The starting design was an 84-residue helical minibinder set against a MOSC domain-containing protein from Chloroflexota.

Target sequence: MPQIRSLAVNTGKQKEMKYEQKIKLIEHFGIEGDRFSKYNDSRQIMMVDGKLYDLHNLKKGVLRENILIDDLDINSLNEGQIISVNNSIQLKVTLVKDACASISYNDPDVIKKLQGNMYAFVTPLETGYISINDEIEIL

Starting binder sequence: MTEELREILEDLKDFIEENDFTGVERAADSLRDRIRANGRNRRIRRQLIREIKRVMRELRRNGSMTPSSRRIFESLLRLLRSMD

Here is the predicted structure of the unmutated complex.
């Protein structure tokens, strides 16, 4: 069953992601308190497949994602798809991007592990809260 | 130069100093998108080039510039110059 494994906010000042049980989403803006929240941007909220951490034994937070998801194939998502969280808050997929972000920093071990995998970015279509273990559905 | 562009550039600088790899990519890509959308404005383009060069100098001065981050800034400068 697709569900939220973890939620994290990037404040930037501490260099570590701030993990929360529940976060507030602001319609078309992003996560309240996150450095990437801004209107008219396609990279507001970053979603990552939890399998990347499991299969490659990655250190918690190394990918800097906001939403870590279980049982959802991120590689199958397309721009414009609508995701429902807890049959309540809707998110729109704004971008699906190759995990080649690591090319800029040349860590060969991480680069190899990320090959063939995508990140997804979403924007909230409503203001409201989401929590760890909330159920995810692609509509 | 718009406040939004200045904010993104400052975030890029901060992410480089923090060694936040995905933050750098997210900020750099956002900046690229805005450059493509606004880069035809000659005044904005010139101001952004000056600010990018200032940020690069600051990162070199404090020891945070890497070959990878230098390549990102050089790519942004090439994009801006290609819009003349």
């Amino acid at each position: 069953m697709p569900q939220i494994r973890s939620l994290a906010v990037n404040t930037g000042k501490q260099k570590e992601m701030k993990y929360e049980q529940k976060i507030k989403l602001i319609e078309h803006f992003g996560i309240e308190g996150d450095r990437f929240s801004k209107y008219n941007d396609s990279r507001q909220i970053m979603m990552v497949d939890g399998k990347l951490y499991d299969l490659h034994n990655l250190k918690k937070g190394v990918l800097r994602e906001n939403i870590l998801i279980d049982d959802l194939d991120i590689n199958s998502l397309n721009e414009g798809q609508i995701i429902s969280v807890n049959n309540s808050i809707q998110l729109k997929v704004t971008l699906v991007k190759d995990a080649c972000a690591s090319i800029s920093y040349n860590d060969p071990d991480v680069i190899k592990k990320l090959q063939g995998n995508m990140y997804a970015f979403v924007t909230p279509l409503e203001t409201g809260y989401i929590s760890i273990n909330d159920e995810i559905e692609i509509l | 130069m718009t406040e939004e562009l200045r904010e993104i550039l400052e975030d890029l600088k901060d992410f480089i100093e923090e060694n936040d790899f995905t933050g750098v990519e997210r900020a750099a890509d956002s900046l690229r998108d805005r450059i493509r959308a606004n880069g035809r404005n000659r005044r904005i383009r010139r101001q952004l080039i000056r600010e990018i060069k200032r940020v690069m100098r600051e990162l070199r001065r404090n020891g945070s510039m890497t070959p990878s981050s230098r390549r990102i800034f050089e790519s942004l400068l090439r994009l801006l110059r290609s819009m003349d």

Binder helix 2 lay across the site, with Arg26 reaching the target's Phe36, Met46 and Phe121, while helix 1 presented acidic side chains to target Arg35. Every structure and outcome here was computed, and no affinity was measured. Each design was compared with the template, the best binder up to that point.

## Design 1

Ile8→Met replaced a helix 1 residue that only grazed target Lys38. Of the two, the variant was predicted to be by far the better binder, and it became the template. Methionine packed against Lys38, probably helped by its longer reach, although contacts also shifted elsewhere.

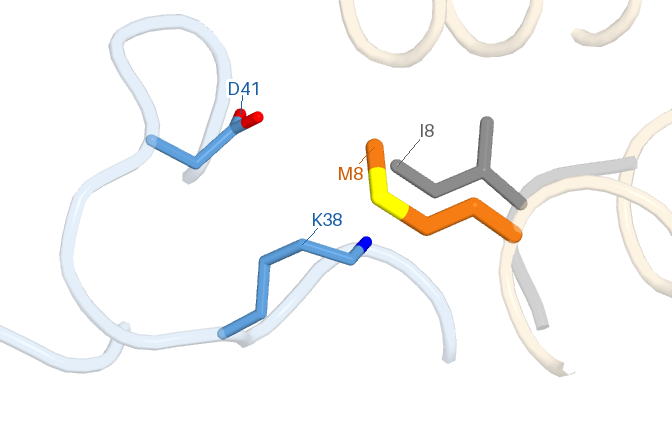
Ile8→Met beside target Lys38 and Asp41, with the old side chain gray, the new one orange and target residues blue. Throughout, dashed lines are the polar contacts of just the one model drawn; some don't hold up in repeat predictions, and the text doesn't count them.

## Design 2

Asp29→Asn neutralized a helix 2 residue that packed on target Arg43 and paired with Lys97. Predicted binding stayed much the same, and the template stood. Asparagine kept the packing, but both it and binder Glu25 lacked the salt bridge to Lys97, suggesting those pairings contributed little.

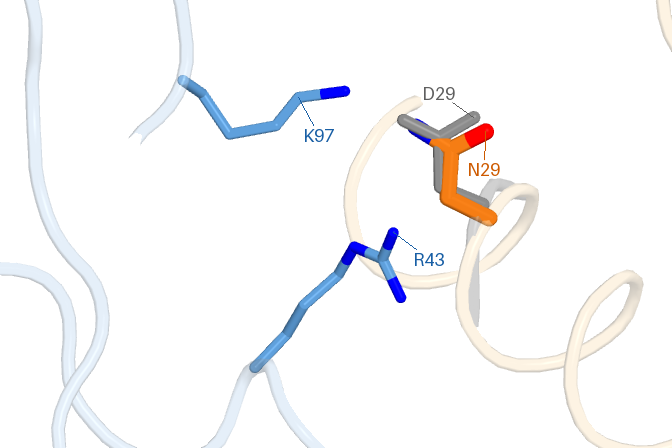
Asp29→Asn with target Arg43 and Lys97.

## Design 3

Glu18→Arg reversed a charge paired with target Arg35, while Phe21→Met changed a helix 2 ring resting on target Tyr105 and Asn106. The variant was predicted to bind worse and was dropped. Arg18 hydrogen-bonded to the target's Gly12 backbone but sat near Arg35; Met21 lay against Ser104 and Tyr105. Either repulsion or the missing ring could have been responsible.

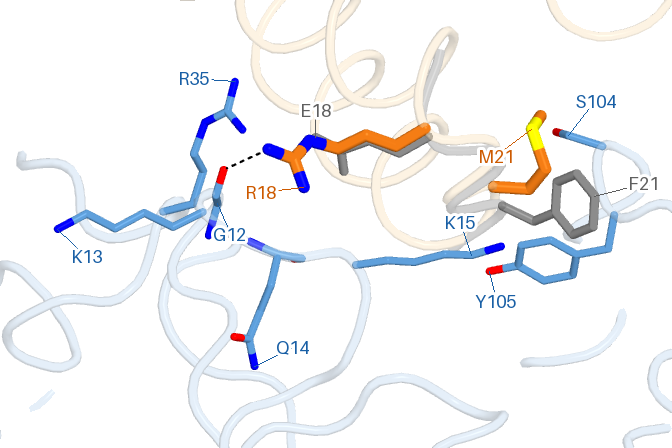
Glu18→Arg and Phe21→Met with target Gly12, Arg35, Ser104 and Tyr105.

## Design 4

Ala27→Met lengthened a helix 2 residue that scarcely reached target Phe36, and Arg60→Glu changed a helix 3 residue without lasting target contact. The predictions preferred the variant, which became the template. Met27 packed on Phe36 while Glu60 stayed uninvolved, making the new hydrophobic contact the likelier cause.

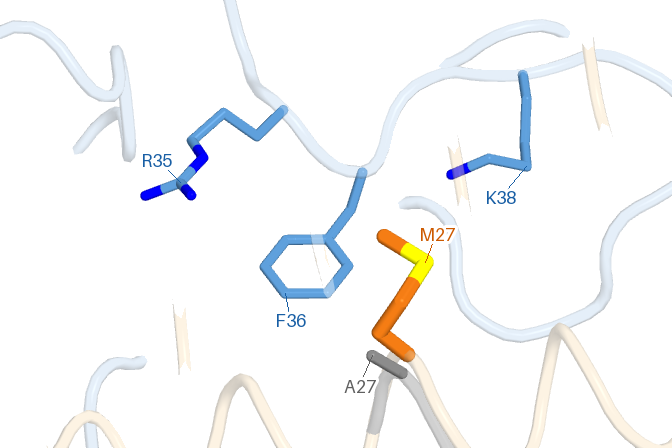
Ala27→Met with target Arg35, Phe36 and Lys38.

## Design 5

Glu18→Thr and Asp33→Phe removed the acids paired with target Arg35 and Arg43, respectively. Modelled binding was much looser, so neither was kept. Thr18 merely brushed target Lys15, and Phe33 target Asn40. Other binder aspartates took up both arginines, apparently without making good the loss.

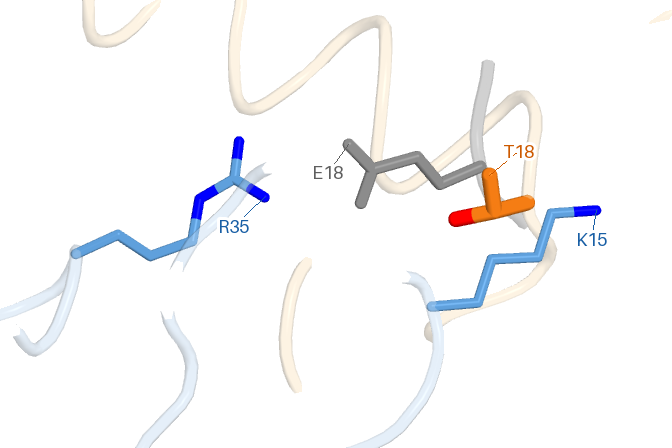
Glu18→Thr with target Lys15 and Arg35.

## Design 6

In helix 1, Asp14→Tyr changed a residue at the fringe of target Arg35, and Phe15→His one packed against Arg35 and Phe36. This variant was predicted to bind far worse and was discarded. No reliable pose emerged, so contacts could not explain it, though histidine may have been too polar for that patch.

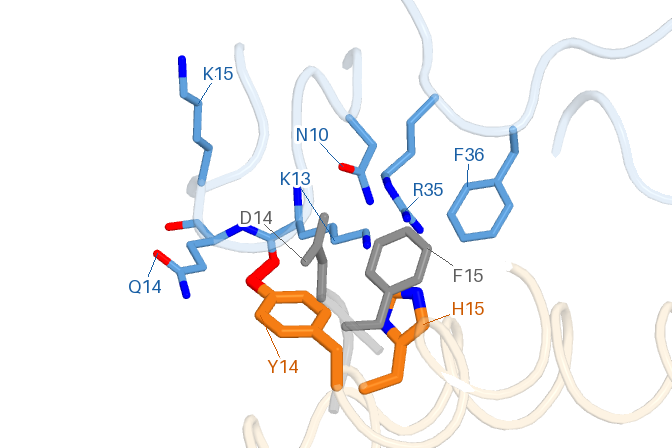
Phe15→His and Asp14→Tyr near target Arg35 and Phe36.

## Design 7

Arg26→Met replaced a side chain that packed on target Phe36, Arg43 and Phe121 and hydrogen-bonded to Asn66 and the Arg43 and Gln44 backbone. Arg34→Gln replaced one holding target Asp41 and the Tyr39 and Asn40 backbone. The template remained much the better predicted binder. The variant could not be placed with confidence, plausibly because methionine cannot supply Arg26's hydrogen bonds, though Gln34 may share the blame.

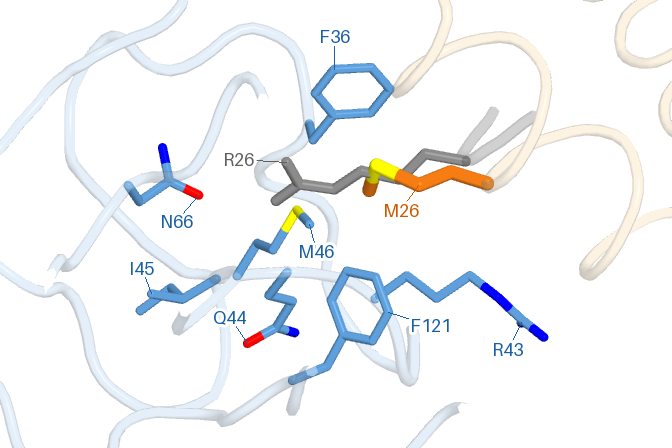
Arg26→Met with target Phe36, Arg43, Gln44, Asn66 and Phe121.

## Design 8

Phe21→Tyr added a hydroxyl to a ring lying on target Ser104, and Asp33→Gly removed a partner of target Arg43. Predicted binding weakened greatly, and the template stayed. Tyr21 still packed on Ser104 but lost the backbone hydrogen bond to it, while Gly33 made no lasting contact. Glycine may also have loosened helix 2.

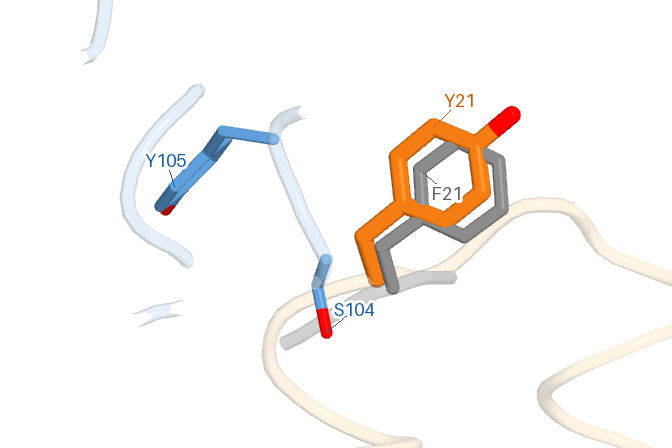
Phe21→Tyr with target Ser104 and Tyr105.

## Design 9

Glu18→Ala removed a salt bridge to target Arg35, and Ser68→Trp enlarged a helix 4 residue that by now had no steady partner. The variant was expected to bind about as well and was not adopted. Ala18 grazed target Lys15, Trp68 packed on Tyr105, and binder Asp14 took over Arg35. Glu18 therefore looked dispensable, pointing toward Asp33→Phe as the problem in design 5.

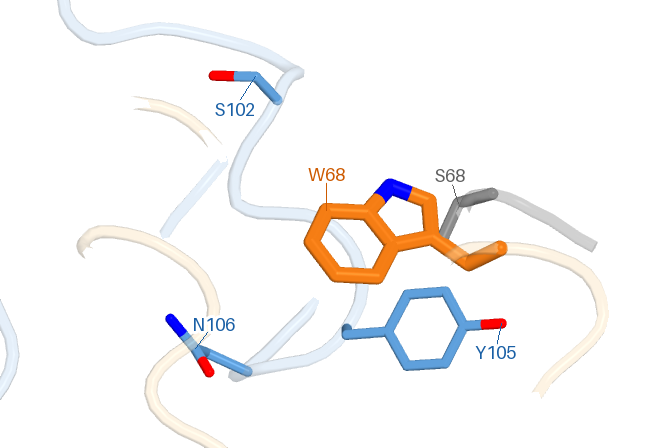
Ser68→Trp with target Ser102, Tyr105 and Asn106.

## Design 10

Met27→Leu altered the helix 2 side chain packed on target Phe36. Of the two, the template was the better predicted binder, so methionine stayed. Leucine hardly reached the ring, much like the original alanine, suggesting that length mattered as well as hydrophobicity.

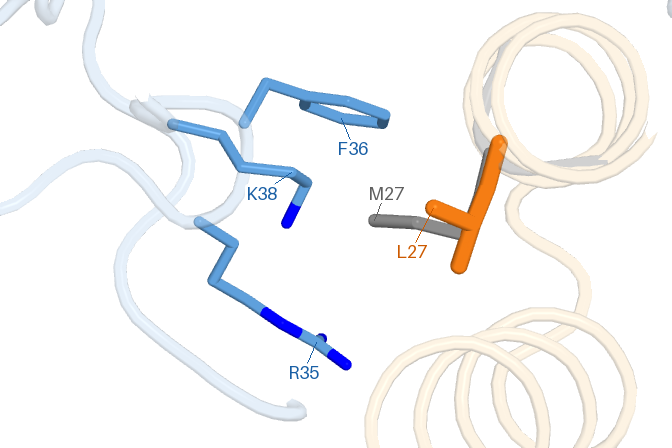
Met27→Leu with target Arg35, Phe36 and Lys38.

## Design 11

Asp11→Trp enlarged a helix 1 residue in only slight contact with target Arg35. Computed binding was looser, and the substitution was dropped. Tryptophan packed on Arg35, but binder Arg26 lost its packing on target Arg43. That shift, or losing an acid near Arg35, may have outweighed the gain.

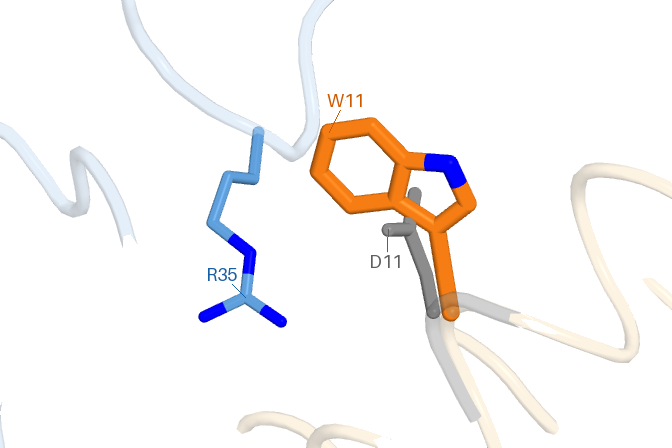
Asp11→Trp with target Arg35.

## Design 12

Phe15→Trp enlarged the ring on target Arg35 and Phe36, while Phe21→Ala removed the one on Ser104. The variant was predicted to bind far worse and was set aside. Trp15 additionally reached target Asn10, and Ala21 touched Ser104 without the backbone hydrogen bond. Binder Asp20, Thr22 and Arg26 each lost some packing, suggesting a disturbed fit.

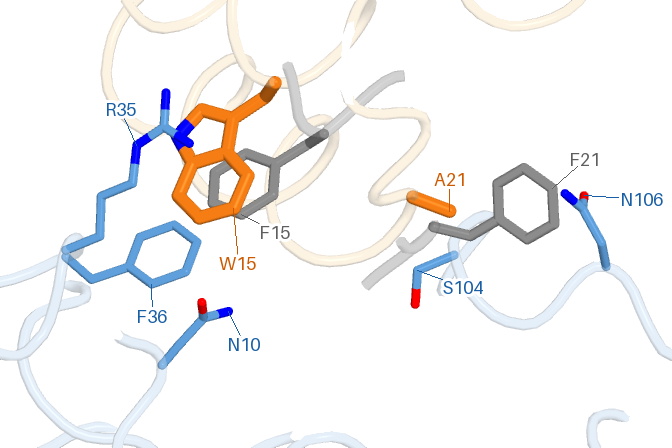
Phe15→Trp and Phe21→Ala with target Asn10, Arg35, Phe36 and Ser104.

## Design 13

Phe15→Leu trimmed the side chain on target Arg35 and Phe36. Thr22→Ile changed a helix 2 residue that packed on target Met46 and Arg64 and hydrogen-bonded to Ser104 and Tyr105. The variant was the better predicted binder and became the template. Leu15 kept both partners, while Ile22 gave up the hydrogen bonds and nestled among target Met46, Leu63, Arg64 and Tyr105. That largely nonpolar patch probably suited isoleucine, although neither substitution was tested alone.

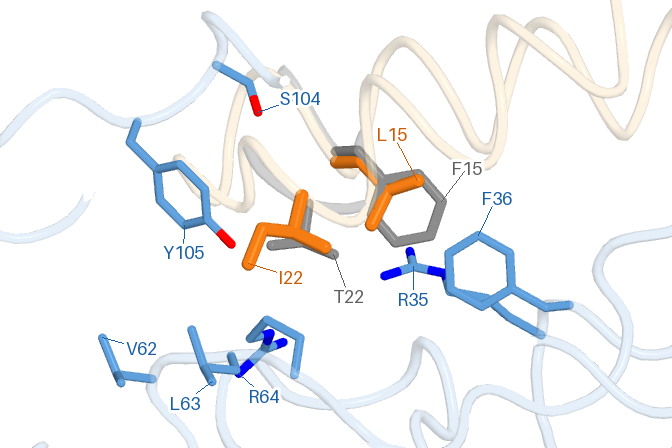
Thr22→Ile and Phe15→Leu with target Arg35, Phe36, Leu63, Arg64 and Tyr105.

## Design 14

Glu4→Arg changed a helix 1 residue skirting target Lys38 and Tyr39, and Asp29→Leu changed the acid contacting target Arg43 and Lys97. Predicted binding was essentially unchanged, as was the template. Arg4 found no steady partner, and Leu29 kept only the Arg43 packing, again suggesting that this charge was optional.

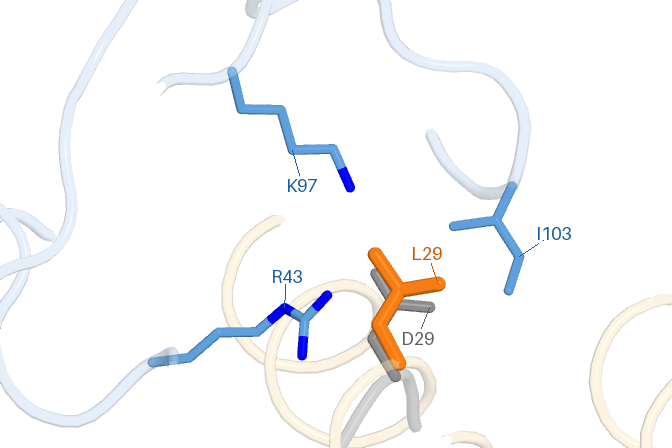
Asp29→Leu with target Arg43, Lys97 and Ile103.

## Design 15

Ile22→Leu reshaped the residue among target Met46, Leu63, Arg64 and Tyr105, while Arg34→Glu replaced a hydrogen-bond donor to the target's Tyr39 and Asn40 backbone. The variant was modelled as binding worse and was not kept. Leu22 retained only Leu63, and Glu34 had no lasting contact. Either the altered branching or the lost donor could account for it.

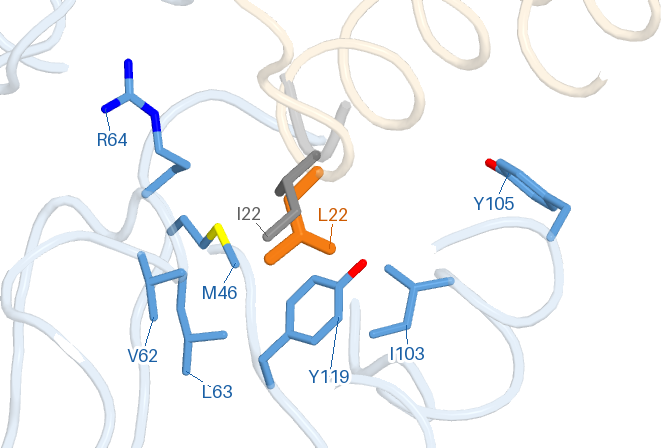
Ile22→Leu with target Met46, Leu63, Arg64 and Tyr105.

## Design 16

Glu18→Ile removed a salt bridge to target Arg35, and Arg71→Ile changed a helix 4 residue with no steady target contact. Neither variant nor template was the clearly better predicted binder, so the template stayed. Ile18 packed on target Lys15 and hydrogen-bonded to it through its own backbone; Ile71 remained uninvolved. Binder Asp14 again paired with Arg35, perhaps compensating.

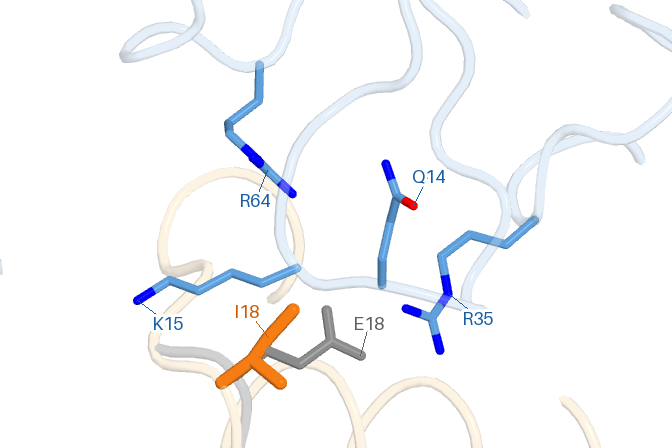
Glu18→Ile with target Lys15 and Arg35.

## Design 17

Leu15→Asp and Met27→Glu put acids at two positions packed on target Phe36, the first also touching Arg35. Predicted binding was far looser, and both were rejected. Asp15 paired with Arg35 as binder Glu18 let go, but left Phe36, while Glu27 lay against the ring. Carboxylates probably made poor cover for this hydrophobic surface.

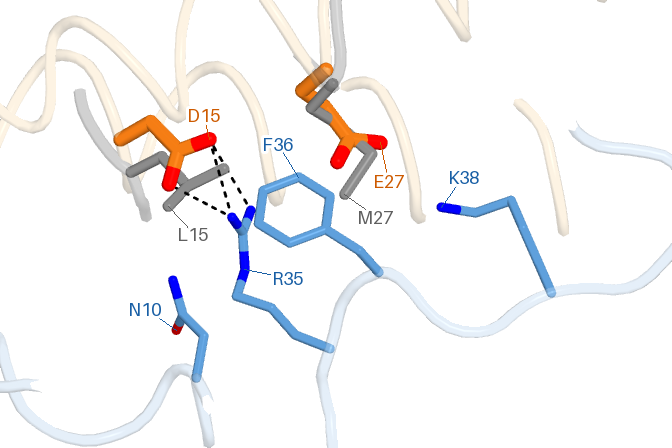
Met27→Glu and Leu15→Asp with target Arg35 and Phe36.

## The resulting binder

The best overall was design 13, carrying Ile8→Met, Phe15→Leu, Thr22→Ile, Ala27→Met and Arg60→Glu. Its modelled interface was confident, and it was predicted to bind far better than the start.

Final binder sequence: MTEELREMLEDLKDLIEENDFIGVERMADSLRDRIRANGRNRRIRRQLIREIKRVMRELERNGSMTPSSRRIFESLLRLLRSMD

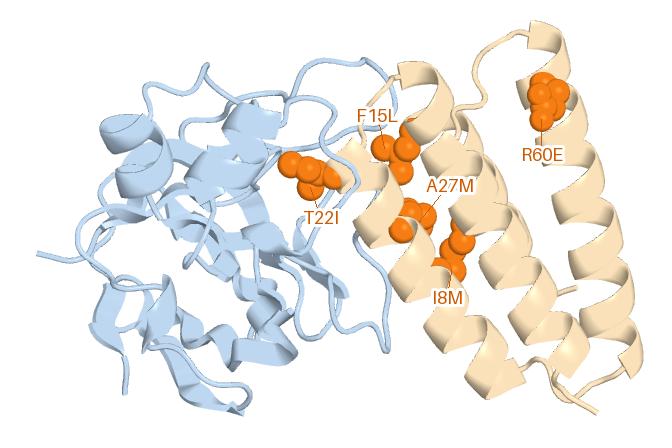
The final complex, with the target pale blue, the binder pale orange and side chains that differ from the start as orange spheres.

The predictions favored nonpolar binder side chains of the right reach and shape: Met8 on target Lys38, Leu15 and Met27 on Phe36, and Ile22 among Met46, Leu63, Arg64 and Tyr105. They also favored keeping binder Phe21 on target Ser104, Arg26 in its hydrogen-bond network, Asp33 opposite target Arg43 and Arg34 on the Tyr39–Asn40 backbone, although these were only changed alongside other residues.

Binder position 29 tolerated neutral side chains, and position 18 sometimes did, with another acid covering target Arg35. The things to avoid, by these predictions, were leucine at 27, tryptophan at 11 and, on evidence from paired substitutions, polar or charged groups against target Phe36 and a positive charge beside Arg35.